Engineer: The target is a TetR family transcriptional regulator from Cyanophyceae.

Target sequence: MARHKEFDRKEALEKAMETFWCYGYEGTSIQVLVKNMGINRGSLYDTFGDKRALFQAAIAHYDQTVVKDAIARLEAPNASKSAIIDHFYTLIDRAVTDVQRRGCLITNTAVELCPHDPDTATRIATNLKRIERAFYQALVRAKEKGELSDKHDLNALANFLTCTLQGLRVTSKVNPDREVLRSIAQVALSVLD

Starting minibinder sequence: VEEYISESDRENLRRFEENRERYANGLYSDEEAIDDVIMEIYVLAKAILRREGLPLSLLDPFF

This is the structural model for those sequences.
Amino acid sequence: MARHKEFDRKEALEKAMETFWCYGYEGTSIQVLVKNMGINRGSLYDTFGDKRALFQAAIAHYDQTVVKDAIARLEAPNASKSAIIDHFYTLIDRAVTDVQRRGCLITNTAVELCPHDPDTATRIATNLKRIERAFYQALVRAKEKGELSDKHDLNALANFLTCTLQGLRVTSKVNPDREVLRSIAQVALSVLD
Amino acid sequence: VEEYISESDRENLRRFEENRERYANGLYSDEEAIDDVIMEIYVLAKAILRREGLPLSLLDPFF
Repeated sequence: MARHKEFDRKEALEKAMETFWCYGYEGTSIQVLVKNMGINRGSLYDTFGDKRALFQAAIAHYDQTVVKDAIARLEAPNASKSAIIDHFYTLIDRAVTDVQRRGCLITNTAVELCPHDPDTATRIATNLKRIERAFYQALVRAKEKGELSDKHDLNALANFLTCTLQGLRVTSKVNPDREVLRSIAQVALSVLD
Repeated sequence: VEEYISESDRENLRRFEENRERYANGLYSDEEAIDDVIMEIYVLAKAILRREGLPLSLLDPFF
């Protein structure tokens, strides 16, 4: 073939994201990326740059698609206590049905790279802050509706919920047992009482 | 040859130079460093073809 084939940039990026999600940054070679993305090395370089630049694009894509969709109901203008509860159980249902046990790309990256890669740590901190803000705003609405007592520190609760959710995502990679994950969520969500 | 390197390729060359610092500090694998060398060769090959007025598609079998 005399020239590079045309390709869909978004579809290639989605394939890269899926690959990094399954194998992590260090576990993903350029050869695996080229194969899974369905493009050649030159096209990967010309479009995305190096492996690190591609990974940063994949994290951003995950945030703009997977995370956005996952927190959409939590971010809704009238979302309150039930939206927080539903968010936890919806993620448990998704985790239990994920045959690849991928967990969360953001959490996985935090564990793999953040201690040793300051630029990645900054991006991951930003992504986690977005999730924390979604919880915080839903808690504010829950308080305005009288669904929470006045005793709660809403910022501390948002941090706790974010932390617990990451723990559930990690636990689901080890043991995707619906009853165990739901029991953990029940205990965690009782703080909202 | 350098004058035929595109601006976007110059940005990528700067990134590869930054990666050498990561490699020196043990934060960049041998495989990643080899991949960067391959990409630098690709950048230079494109610049040579531009200088000679030859189609970039000549690189397709190699990259």

Analyst: Every structure and outcome here is predicted, and none rests on a binding measurement.

Engineer: What does p.Asp9Glu do in the binder's first helix?

Analyst: It is predicted to be neutral. The longer acid loses a hydrogen bond to target Tyr45 and stays near the like-charged target Asp46. Binder Tyr42 stops packing against that aspartate, but binder Asn12 gains a bond to the Tyr45 backbone and binder Arg15 meets target Gly49. These shifts may cancel, and the parent sequence keeps Asp9.

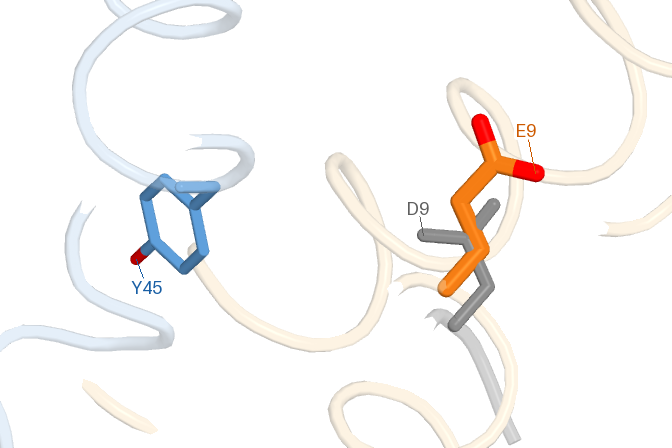
The p.Asp9Glu replacement beside target Tyr45, with the old side chain gray, the new one orange and target residues blue. The close-ups each come from a single predicted structure, whose polar contacts are dashed; only those that persist from model to model count as bonds in the text.

Engineer: And p.Ser8Gln, next door?

Analyst: This is predicted to be beneficial and becomes the parent sequence. Serine has no steady target contact, whereas glutamine rests against target Asp46, probably thanks to its longer reach. Binder Asn12 also gains a hydrogen bond to the backbone of target Tyr45, and binder Phe63 adds a backbone bond to target Gly42.

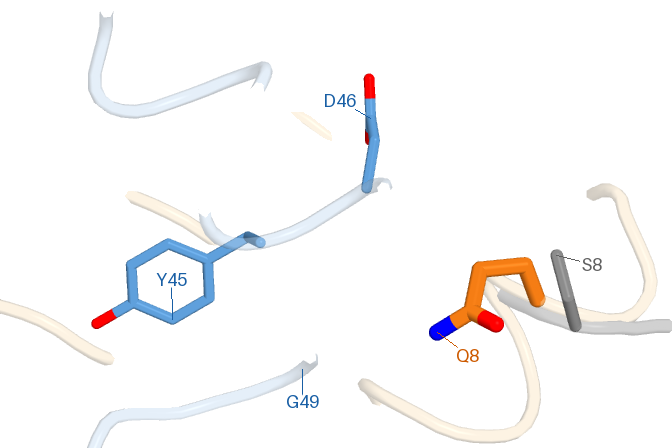
The p.Ser8Gln replacement with target Tyr45, Asp46 and Gly49.

Engineer: What about combining p.Arg15Lys, p.Met39Asp and p.Phe63Glu?

Analyst: That design is predicted to be strongly deleterious, with no reliable placement on the target. In the parent sequence, Arg15 lies against target Gly49, Asp50 and Ala53. Met39, in helix 2, contacts target Arg41 and Tyr45, and the terminal Phe63 bonds backbone to backbone with target Arg41 and Gly42. Putting a charge where methionine packs could be costly, but the three effects cannot be separated.

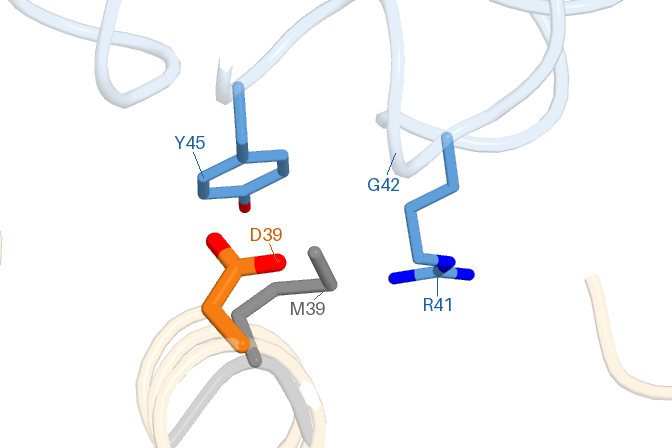
The p.Met39Asp replacement, laid onto the parent's pose, with target Arg41, Gly42 and Tyr45.

Engineer: How do p.Leu27Lys, p.Glu32Arg and p.Asp60Ile fare together?

Analyst: They are predicted to be strongly deleterious. Binder Glu32, in helix 2, packs against and hydrogen-bonds to target Tyr25, which arginine only grazes. Loop position 27 still brushes target His116, and Ile60 in helix 3 settles against target His4. Despite some new contacts elsewhere, binder Phe16 leaves target Tyr45 and binder Met39 leaves target Arg41. Losing the Tyr25 bond is one plausible cause.

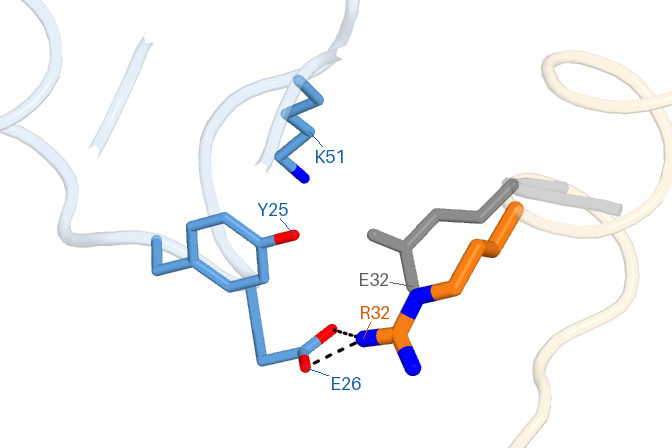
The p.Glu32Arg replacement with target Tyr25, Glu26 and Lys51.

Engineer: What happens with p.Glu32Leu and p.Tyr42Trp, both in helix 2?

Analyst: The pair is predicted to be strongly deleterious. Leu32 contacts target Lys51 instead of Tyr25. Trp42 keeps tyrosine's packing against target Gly42 and Asp46, but lacks its hydroxyl and loses the hydrogen bond to Asp46. Binder Asp35 also loses target Ile30, and binder Phe63 its Gly42 bond. Hydrophobic bulk seems a poor substitute for these polar contacts.

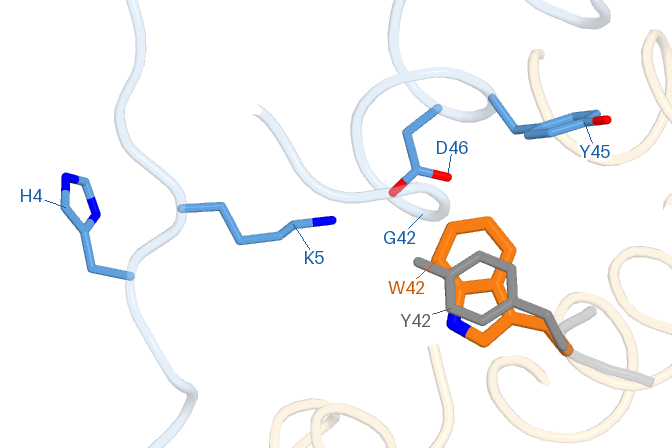
The p.Tyr42Trp replacement with target His4, Lys5, Gly42, Tyr45 and Asp46.

Engineer: And p.Glu32His alone?

Analyst: It is predicted to be strongly deleterious, leaving the binding mode uncertain. This isolates position 32 and suggests that glutamate's hydrogen bond and packing with target Tyr25 matter more than any repulsion from nearby target Glu26.

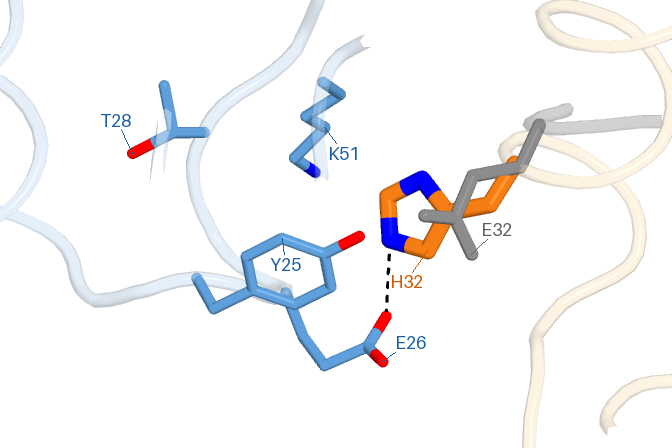
The p.Glu32His replacement with target Tyr25, Glu26, Thr28 and Lys51.

Engineer: What of p.Gln8Glu, p.Glu17Gln and p.Glu18Arg in helix 1?

Analyst: This design is predicted to be deleterious. Glu8 only skims target Asp46, perhaps because the acids repel, while positions 17 and 18 have no steady target contact before or after. Gains include a salt bridge from binder Arg15 to target Asp50, but binder Asn12 and Asn19 lose their hydrogen bonds to the target's Tyr45 backbone and Asp50, respectively. The parent sequence stands.

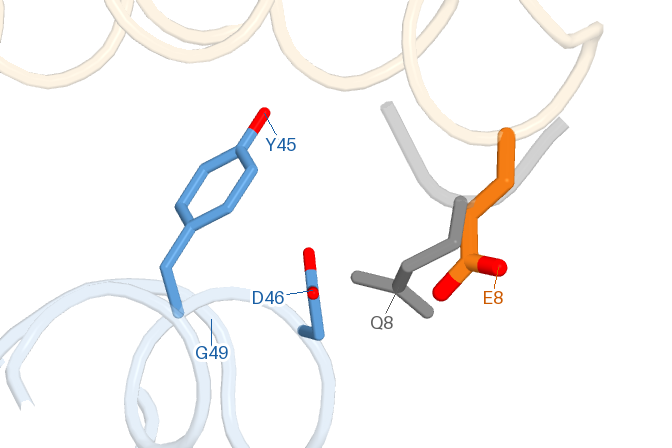
The p.Gln8Glu replacement with target Tyr45, Asp46 and Gly49.

Engineer: How does p.Phe63His do at the binder's C terminus?

Analyst: The prediction is strongly deleterious. Histidine packs against and hydrogen-bonds to target Asn40, but the backbone bonds to target Arg41 and Gly42 vanish. Binder Tyr42 loses its bond to target Asp46, and binder Asn12 switches to that aspartate from the Tyr45 backbone. Phenylalanine may help position the tail, even though its bonds come from the main chain.

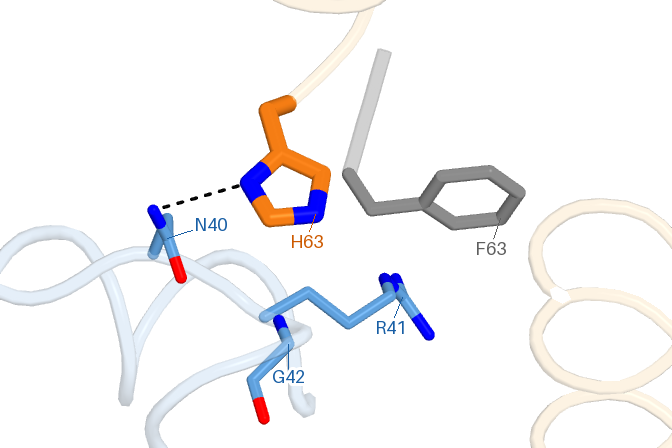
The p.Phe63His replacement with target Asn40, Arg41 and Gly42.

Engineer: Suppose the design carries p.Asn12Asp, p.Lys46Met and p.Asp60Ser.

Analyst: It is predicted to be strongly deleterious, and no dependable complex emerges. In the parent sequence, Asn12 bonds to the backbone of target Tyr45, Lys46 forms a salt bridge with target Asp46, and Asp60 makes only glancing contacts. Adding an acid and removing a base beside an acidic target patch may explain it, though neither change is isolated.

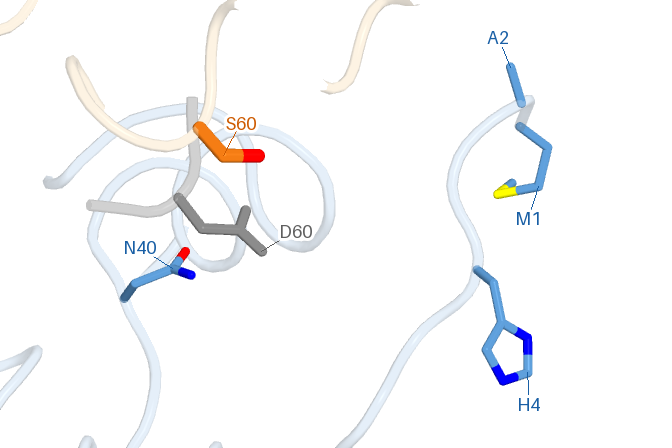
The p.Asp60Ser replacement with target Met1, Ala2, His4 and Asn40.

Engineer: What about p.Asp60Glu by itself?

Analyst: That is predicted to be deleterious. Aspartate lightly touches target Met1, Ala2, His4 and Asn40, and glutamate brushes only Asn40. Such faint contacts do not clearly explain the result.

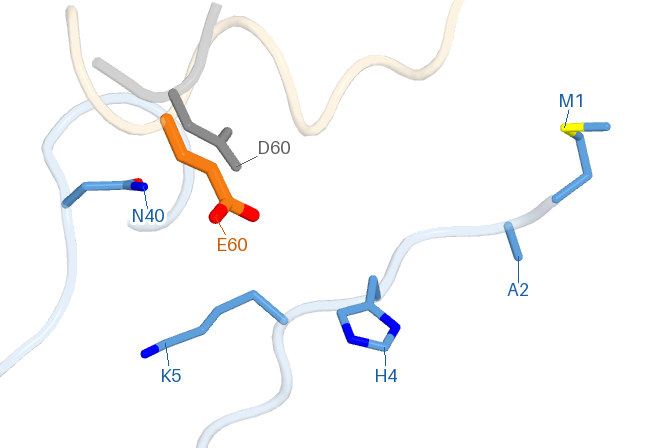
The p.Asp60Glu replacement with target Met1, Ala2, His4, Lys5 and Asn40.

Engineer: And p.Glu31Leu, p.Glu32Lys and p.Ile38Val along helix 2?

Analyst: Together they are predicted to be strongly deleterious, and the binder cannot be placed with confidence. Its Glu31 and Ile38 only graze target Ser29 and Arg41 in the parent sequence. Removing Glu32, the partner of target Tyr25, is the likeliest cause, since every design that replaces it fares badly.

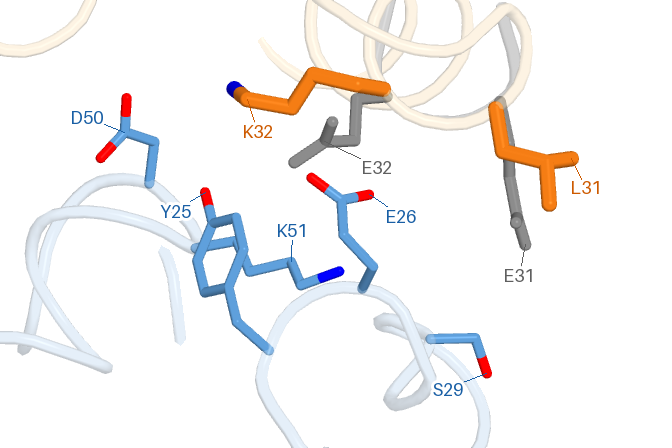
The p.Glu32Lys and p.Glu31Leu replacements with target Tyr25, Glu26, Ser29, Asp50 and Lys51.

Engineer: What comes of p.Asn12Glu, p.Glu31Tyr and p.Phe63Trp?

Analyst: This combination is predicted to be strongly deleterious, with too uncertain a pose to read new contacts. It alters both binder Asn12 and Phe63, which bond to the target backbone at Tyr45 and at Arg41 and Gly42. Glutamate lacks asparagine's side-chain hydrogen-bond donor and tryptophan may displace the tail, but either explanation is an inference.

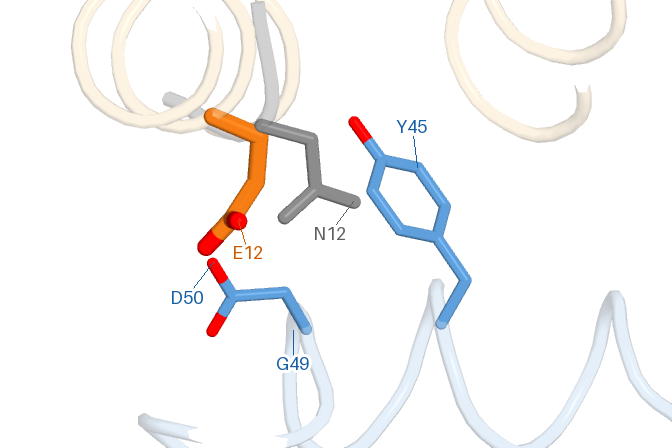
The p.Asn12Glu replacement with target Tyr45, Gly49 and Asp50.

Engineer: How about p.Val1Met at the N terminus with p.Val37Glu in helix 2?

Analyst: The pair is predicted to be beneficial, and both enter the parent sequence alongside Gln8. Neither position has a steady target contact before or after, so the interface does not explain the gain.

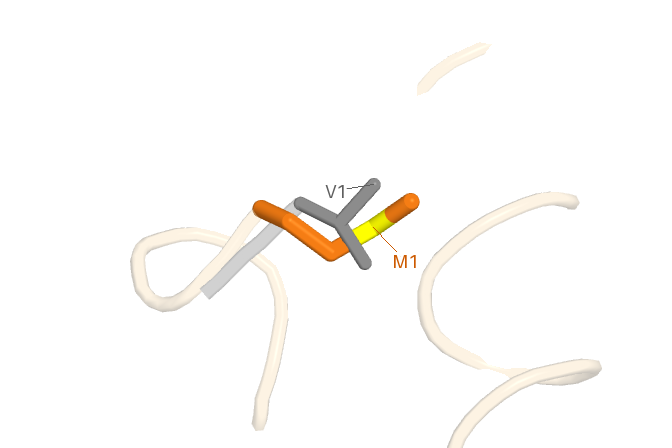
The p.Val1Met replacement, with no target residue close enough to draw.

Engineer: What does p.Ile5Pro do in the opening loop?

Analyst: It is predicted to be deleterious, so Ile5 stays. Neither residue steadily contacts the target, although binder Asp36 now sits near the like-charged target Asp50. Proline restricts the backbone and might act indirectly.

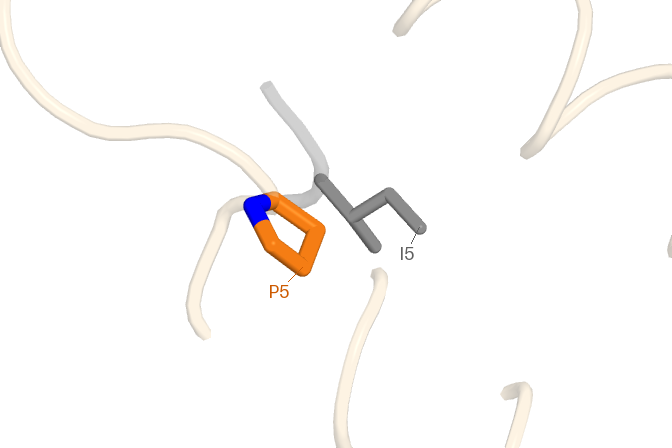
The p.Ile5Pro replacement, with no target residue near enough to show.

Engineer: And p.Phe16Val, p.Tyr28Ile and p.Asp36Ser?

Analyst: This design is predicted to be beneficial and becomes the parent sequence. Phe16 in helix 1 gives up its packing against target Tyr45, Asp36 in helix 2 loses a faint contact with the same ring, and loop position 28 remains without a steady partner.

Binder Arg15 gains a salt bridge to target Asp50 and binder Glu32 gains packing with target Tyr25, although binder Met39 leaves target Arg41 and binder Glu18 nears the like-charged target Asp119. Removing an acid near the target's acidic patch may help, but no single replacement can take the credit.

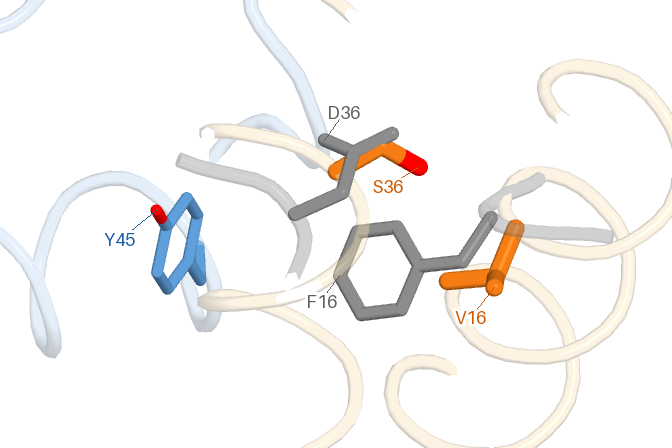
The p.Phe16Val and p.Asp36Ser replacements with target Tyr45.

Engineer: What is the effect of p.Asp35Val in helix 2?

Analyst: It is predicted to be strongly deleterious. Valine keeps aspartate's packing against target Ile30, but loses the salt bridge to target Arg41 and a backbone hydrogen bond with target Tyr45. Packing alone appears insufficient at this position.

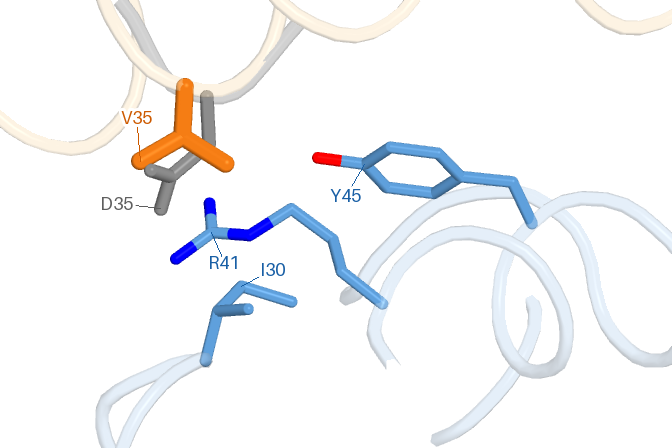
The p.Asp35Val replacement with target Ile30, Arg41 and Tyr45.

Engineer: Which design is best overall?

Analyst: The one carrying p.Val1Met, p.Ser8Gln, p.Phe16Val, p.Tyr28Ile, p.Asp36Ser and p.Val37Glu. It is predicted to be far better than the start, with a confidently modelled interface.

Its sequence is: MEEYISEQDRENLRRVEENRERYANGLISDEEAIDSEIMEIYVLAKAILRREGLPLSLLDPFF

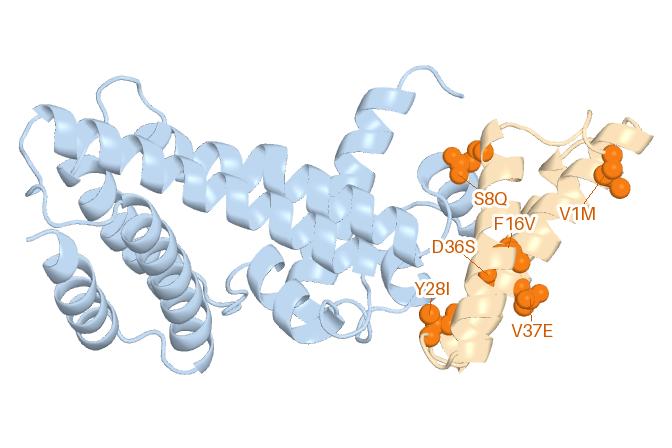
The whole final complex, with the target pale blue, the binder pale orange and side chains that differ from the start as orange spheres.

Engineer: So what does this target want from a binder?

Analyst: The predictions favor two acids on binder helix 2: Glu32 for target Tyr25, and Asp35 for target Arg41. They also favor a long, neutral amide at binder position 8 against target Asp46, and phenylalanine at 63, whose backbone pairs with target Arg41 and Gly42. Single replacements support all four.

Around target Tyr45, Asp46 and Asp50, the favored binder offers hydrogen-bond donors at Asn12, Asn19 and Tyr42, positive charges at Arg15 and Lys46, and flexible hydrophobic packing at Met39. Those preferences are less certain, because they rest on modelled contacts and combined replacements.

The predictions argue against trading the polar anchors for hydrophobic side chains and, more tentatively, against adding acids opposite target Asp46 and Asp50. They also disfavor proline at binder position 5 and glutamate at 60, so even positions with little or no target contact need care.